Fitting a minibinder to a YCII-related domain

A protein surface that mixes oily side chains with charged ones sets a binder two tasks. It has to cover the nonpolar patch closely, and it has to leave nearby polar groups either a partner or access to water. The site considered here, on a bacterial YCII-related domain-containing protein, has methionines, prolines and a tryptophan alongside loops bearing glutamates.

The target sequence: MKEYLLLFRNLSGENNYILTPQDMAEDMPAWQSWIGNIAMQGKLISTQPIEYEGKIVSNQGINQCPDKTESNLLVAGYLICKADDLTEVEGWSKNCPILKYPHGSVEIRPIIPFPNN

The starting design, a 74-residue minibinder: SKSSAEKLLDFFLQLFYLMARQFIPQNAAPGDKEKKEKNIEEVKPVFEEFFASKGVSEEEIKEYLEEIKEKLRQ

Folding the sequences together gives this model.
Amino acid sequence: MKEYLLLFRNLSGENNYILTPQDMAEDMPAWQSWIGNIAMQGKLISTQPIEYEGKIVSNQGINQCPDKTESNLLVAGYLICKADDLTEVEGWSKNCPILKYPHGSVEIRPIIPFPNN
Amino acid sequence: SKSSAEKLLDFFLQLFYLMARQFIPQNAAPGDKEKKEKNIEEVKPVFEEFFASKGVSEEEIKEYLEEIKEKLRQ
């Protein structure tokens, strides 16, 4: 099986989306069901939510992430899985809970295996 | 090391923490203790109900919630 990285993106809740207790009550079991299905197949490797705040280090220096003057569409979490092919991962991703949000998305990236020595 | 059940429990504790941090009025200043306490009280039943439904004991739920509250107060 190949490994895939899934990146969950949405607008920042701090400035562009305010979560309600009702949203949390709906989202928690939806994520449990969705991730749980992948885990039950033995295909879940790792998953974590990611804080919106961070830094970008480049040749130009160190910049704050998110950029408060620009788009707040940020990675809110990741999942690493194993699957037979990209089509299988696409099939799971269509039911991802983040897609209930108009700007929510799942980016699927095949992982290049590191040569074992 | 960790079982699939332990990994999922850890994930949901972290997810709740992240969501609670984002349940703030749009113009709230970082470190606003009064606002953070209000957010905690508003989402506390959601936390308790979800983890109780997963079979987490009432005592463990209280311990996890106090740990999350402490992090949110910082």
């Amino acid at each position: 099986m190949k490994e895939y990285l899934l990146l969950f993106r949405n607008l920042s809740g701090e400035n562009n989306y305010i979560l309600t207790p009702q949203d949390m009550a709906e989202d928690m079991p939806a994520w449990q069901s969705w991730i749980g299905n992948i885990a039950m197949q033995g295909k879940l490797i790792s998953t974590q939510p990611i804080e919106y705040e961070g830094k970008i280090v480049s040749n130009q220096g160190i910049n704050q992430c998110p950029d408060k003057t620009e788009s707040n569409l940020l990675v809110a979490g990741y999942l690493i899985c194993k699957a037979d092919d990209l089509t299988e991962v696409e099939g799971w991703s269509k039911n991802c809970p983040i897609l209930k949000y108009p700007h929510g998305s799942v980016e699927i990236r095949p992982i290049i295996p590191f040569p074992n020595n | 090391s960790k079982s699939s059940a332990e990994k999922l429990l850890d994930f949901f504790l972290q997810l709740f923490y992240l969501m609670a941090r984002q349940f703030i009025p749009q113009n709230a200043a970082p470190g606003d203790k009064e606002k953070k306490e209000k957010n905690i009280e508003e989402v506390k039943p959601v936390f308790e109900e979800f983890f109780a439904s997963k079979g987490v004991s009432e005592e463990e739920i209280k311990e996890y919630l106090e740990e999350i509250k402490e992090k949110l107060r910082q």

All structures and binding effects described here were computed, not measured.

In the starting model, the binder's first helix laid F11, F12, L15, F16 and M19 across a patch that included the target's M24, M28, W31 and P49. Its second helix added V43, V46, F50 and F51. Each variant made one substitution in the template, meaning the best design up to that point, and was compared with it.

The first variant changed F to I at position 16, where the binder's ring had rested on the target's M24 and M28. Predicted affinity fell. The variant could not be placed on the target with confidence, so it is only a guess that the shorter, branched isoleucine covered the methionines poorly.

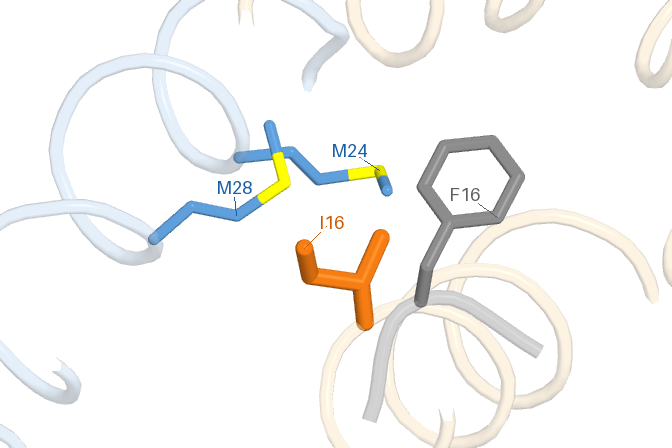
F to I at position 16, with the old side chain in gray, the new one in orange and the target's M24 and M28 in blue. Here and below, any dashes link polar atoms that lie close in one sampled model; the discussion ignores those that don't recur across predictions.

In the second helix, E to D at position 42 shortened a side chain that only grazed the target's P21. This lowered predicted affinity. No reliable pose emerged, and the faint original contact does not explain the loss.

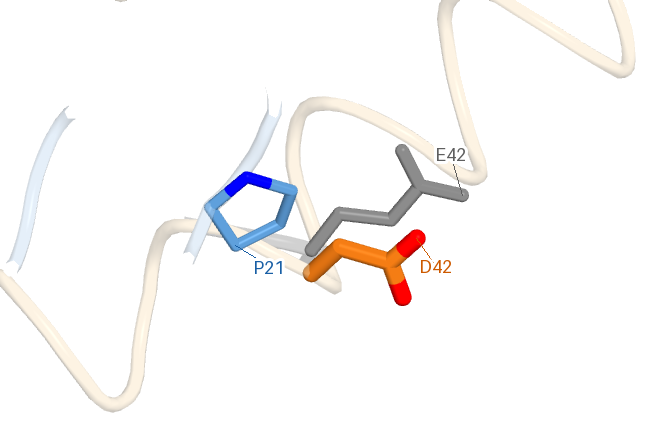
E to D at position 42, beside the target's P21.

Next came P to R at position 25, replacing a first-helix proline that had no consistent contact with the target. Predicted affinity rose sharply, and this variant became the template. The arginine lay against the target's E14 and formed salt bridges with E14 and E53, while the binder's R21 gave up its own bridge to E53. Next door, the binder's Q26 gained hydrogen bonds to the target backbone at Y17 and L19. A positive charge probably suited these acidic loops, and removing a proline may also have steadied the helix.

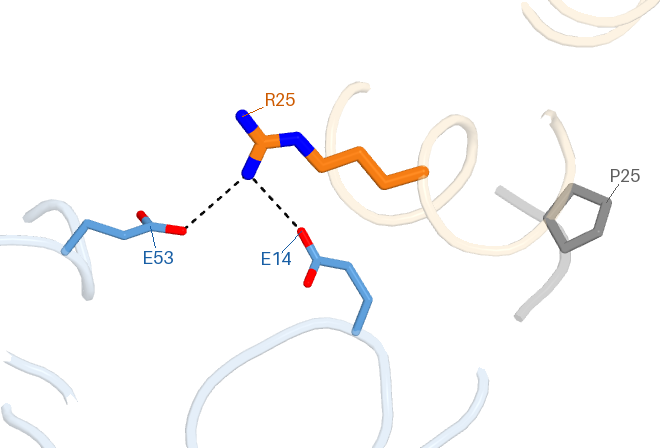
P to R at position 25, with the old binder laid onto the new pose near the target's E14 and E53.

Changing R to L at position 25 then put a nonpolar side chain in place of the one bridging the target's E14 and E53. The result was a fall in predicted affinity, so arginine stayed. Leucine only brushed E14, and the binder's R21 switched from the target's E51 to E53. Since leucine is comfortable in helices, this suggests that arginine offered more than relief from proline.

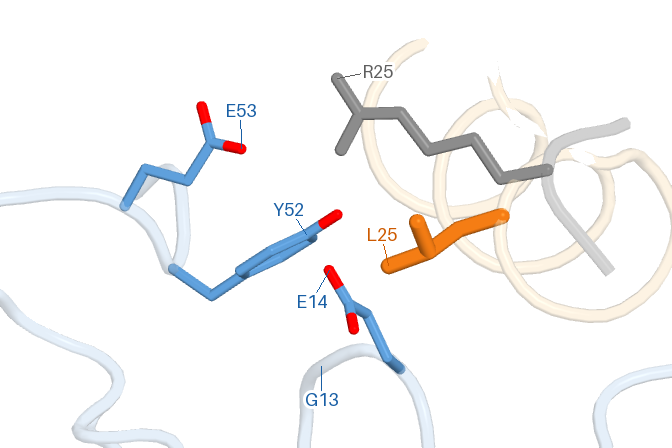
R to L at position 25, with the target's G13, E14, Y52 and E53.

The neighboring substitution, Q to Y at position 26, replaced a glutamine that touched the target's E14 and hydrogen-bonded to its backbone at Y17 and L19. Predicted affinity fell steeply. The bound arrangement was uncertain, but a bulky ring plausibly could not reproduce the bonds of a slender amide.

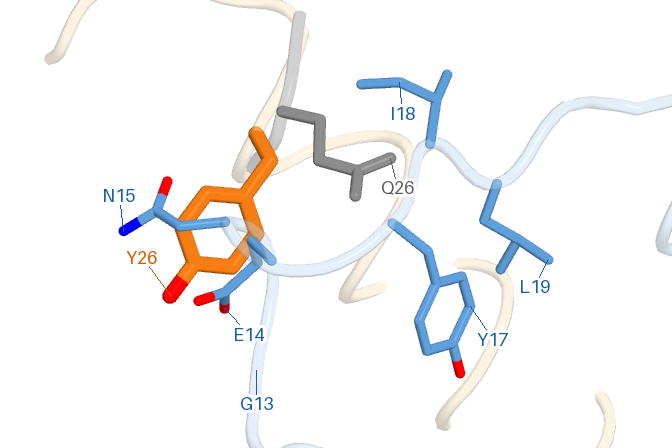
Q to Y at position 26, with the variant laid onto the template's pose near the target's Y17, I18 and L19.

Q to E at position 26 kept the shape of that backbone-binding glutamine while adding a negative charge. Predicted affinity dropped. Glutamate touched the target's I18 and kept the bond to L19 but lost the one to Y17, and the binder's R25 let go of the target's E14. An amide can both donate and accept hydrogen bonds, whereas a carboxylate only accepts, which may account for the difference.

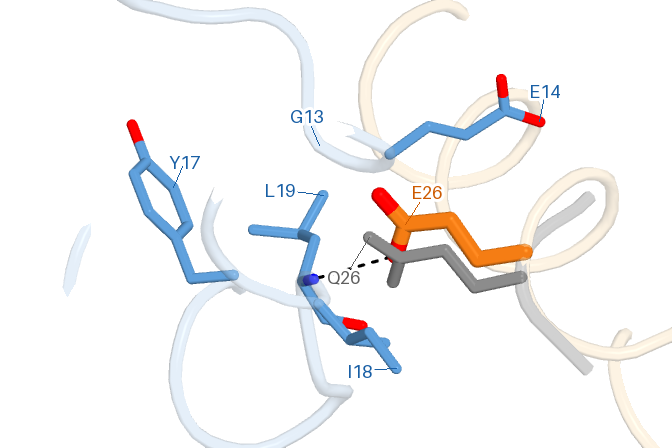
Q to E at position 26, with the target's E14, Y17, I18 and L19.

On the second helix, F to A at position 50 removed a ring that lay over the target's M28, P29 and Q32. Predicted affinity was about the same, and the template kept its phenylalanine. Alanine still reached M28, and its backbone hydrogen-bonded to Q32, perhaps offsetting the lost packing.

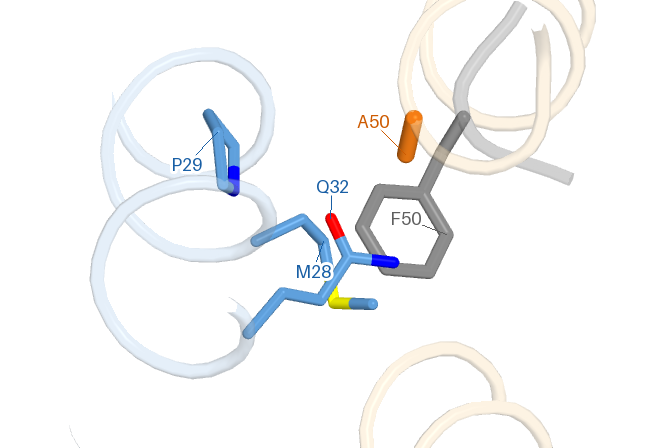
F to A at position 50, facing the target's M28, P29 and Q32.

On the first helix, F to K at position 11 replaced a ring nestled among the target's I35, T47, Q48 and P49. Here predicted affinity fell. Lysine touched T47 and bonded to its backbone but lost the other partners, and the binder's R25 parted from the target's E14. A flexible, charged chain was probably a poor replacement for a broad nonpolar face.

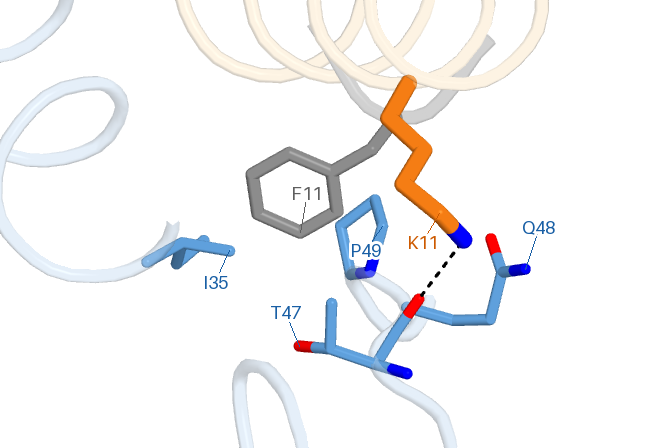
F to K at position 11, among the target's I35, T47, Q48 and P49.

Q to N at position 14 trimmed one carbon from a first-helix side chain that leaned on the target's P49. Predicted affinity rose, and the substitution joined R25 in the template. Asparagine kept the P49 contact and added a hydrogen bond to the target's Q48. The shorter chain seems to have held its amide at a more suitable distance.

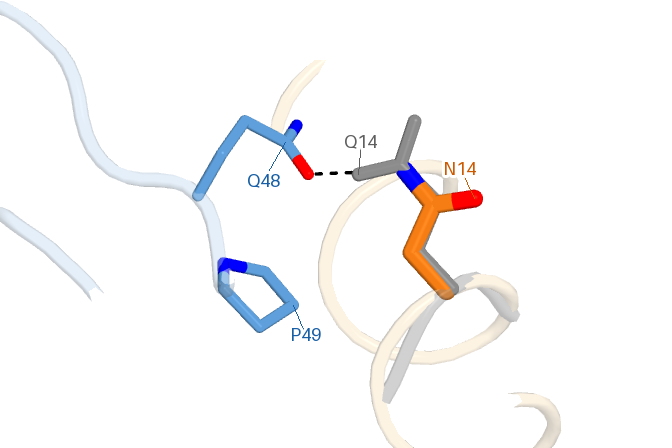
Q to N at position 14, next to the target's Q48 and P49.

With K to Y at position 54, a ring replaced a second-helix lysine that rested against the target's Q32. Predicted affinity held steady, so the lysine remained. Tyrosine met the same glutamine and apparently served about as well, although the binder's R25 lost its salt bridge to the target's E53.

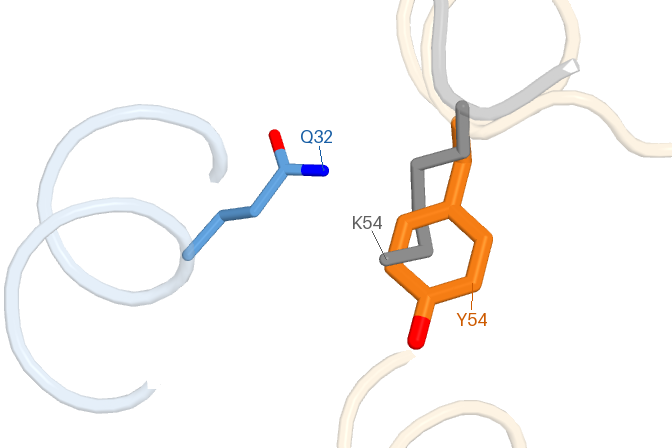
K to Y at position 54, beside the target's Q32.

Another variant changed N to M at position 14, where asparagine had bonded to the target's Q48 and touched P49. Predicted affinity declined. Methionine retained only the P49 contact, and the binder's F11 lost touch with the target's W31. Both longer residues tried here lacked the bond to Q48, which supports it as the source of asparagine's advantage.

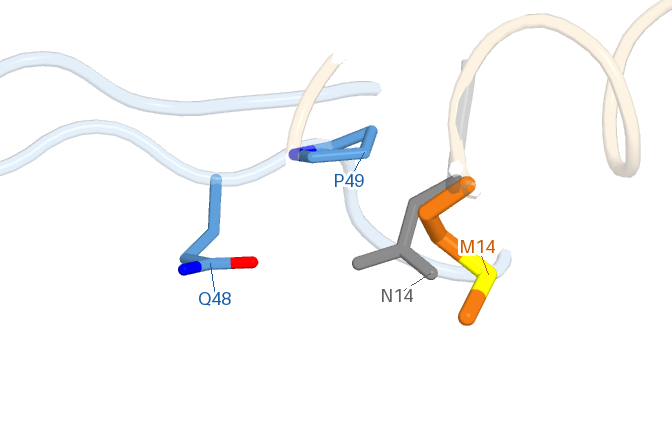
N to M at position 14, with the target's Q48 and P49.

One helical turn away, D to E at position 10 lengthened an acidic side chain that scarcely reached the target's Q48. This left predicted affinity essentially unchanged, and it was not carried forward. Glutamate remained just as peripheral as aspartate had been.

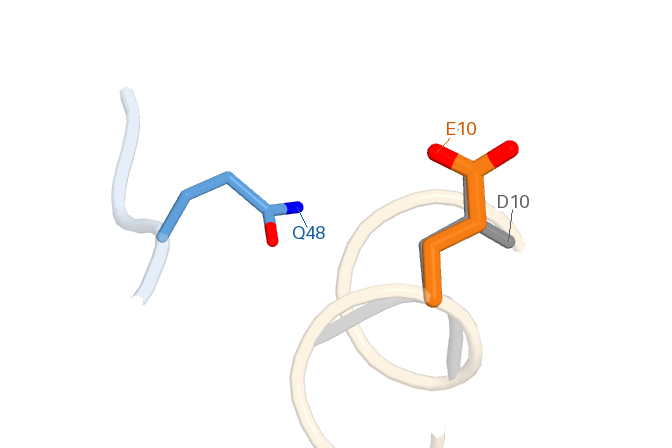
D to E at position 10, near the target's Q48.

Q to F at position 26 replaced a glutamine that, in the current template, touched the target's I18 and bonded to its backbone at G13, Y17 and L19. Predicted affinity fell. Phenylalanine kept the I18 contact but made none of those bonds, and added packing elsewhere, on the target's P49 and E51, evidently did not compensate. As with tyrosine and glutamate, the missing amide is the likely cause.

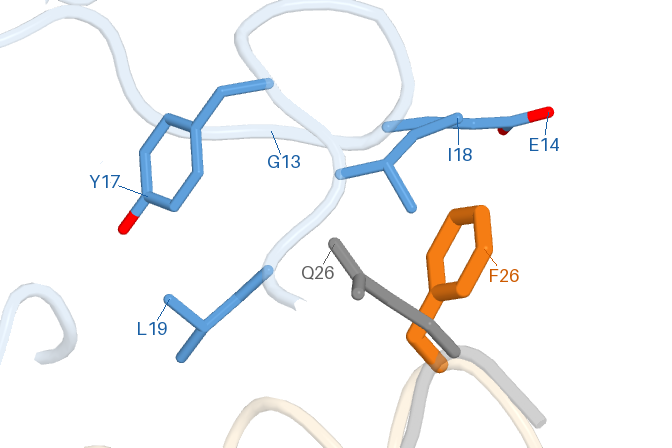
Q to F at position 26, with the target's G13, Y17, I18 and L19.

F to L at position 16 put a smaller nonpolar side chain where the ring met the target's M24 and M28. A large fall in predicted affinity followed. Leucine still touched both methionines, but the binder's N14 lost the target's Q48 and P49, and the binder's F11 lost W31. Taken with the isoleucine result, this suggests that the ring helped seat the whole helix.

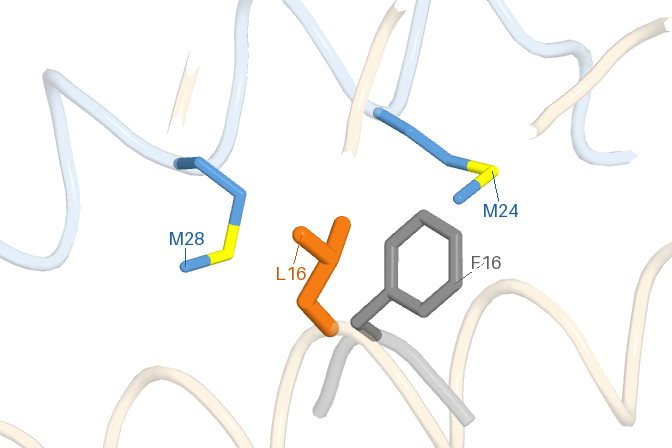
F to L at position 16, against the target's M24 and M28.

The same exchange one turn earlier, F to L at position 12, replaced a ring touching the target's M28, W31 and Q32. Predicted affinity rose, making this variant the template. Leucine kept M28 and Q32 but no longer reached W31. Nearby, the binder's K7 settled against the target's I45 and bonded to its backbone, and the binder's L8 met Q32. The smaller side chain may have let this end of the helix sit closer.

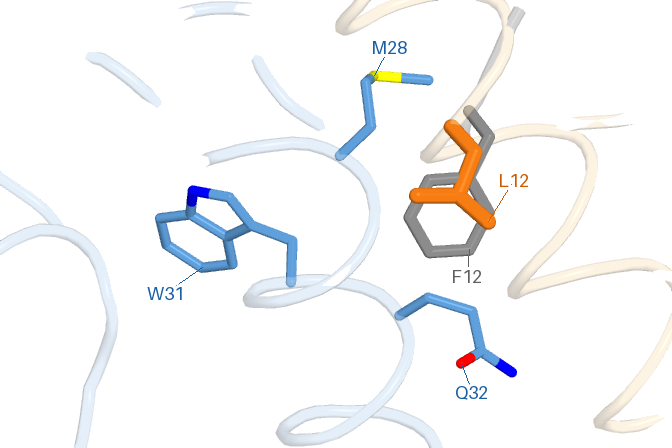
F to L at position 12, with the target's M28, W31 and Q32.

At the binder's N-terminus, S to G at position 1 altered a loop residue with no lasting target contact. Predicted affinity hardly moved, and serine was retained. Glycine did not engage the target either.

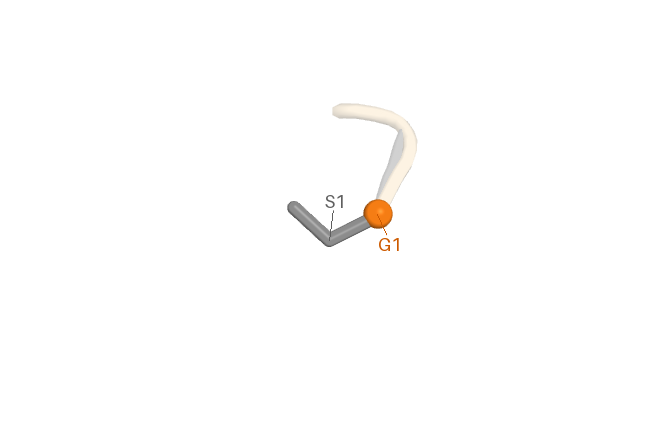
S to G at position 1, with no target residue close enough to be drawn.

The best design overall combined P to R at position 25, Q to N at position 14 and F to L at position 12. Its predicted affinity was far above that of the starting design, and its interface was modelled with confidence.

Its sequence: SKSSAEKLLDFLLNLFYLMARQFIRQNAAPGDKEKKEKNIEEVKPVFEEFFASKGVSEEEIKEYLEEIKEKLRQ

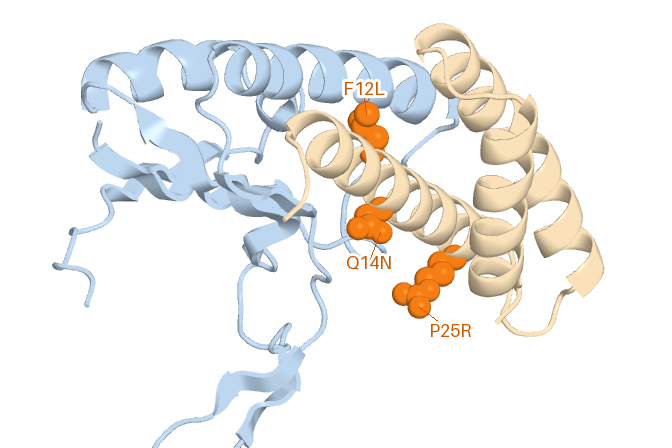
The whole final complex, with the target in pale blue, the binder in pale orange and the side chains that differ from the start as orange spheres.

The predictions favored a binder whose first helix covered the target's nonpolar patch with side chains of well-matched size. That meant phenylalanine at position 16 over the target's M24 and M28, phenylalanine at 11 against I35 and the T47 to P49 strand, and the smaller leucine at 12. The binder's L15, M19, V43, V46 and F51 added packing, though they were never varied. Around this core, the preferred polar residues were asparagine at 14 for the target's Q48, arginine at 25 for the acidic region around E14, and glutamine at 26 for the loop backbone at Y17 and L19.

Binder positions 1, 10, 50 and 54 tolerated the substitutions tried. The predictions argued against isoleucine or leucine at 16, lysine at 11, longer side chains at 14, proline or leucine at 25, a ring or an acid at 26 and, for reasons the contacts left unclear, aspartate at 42.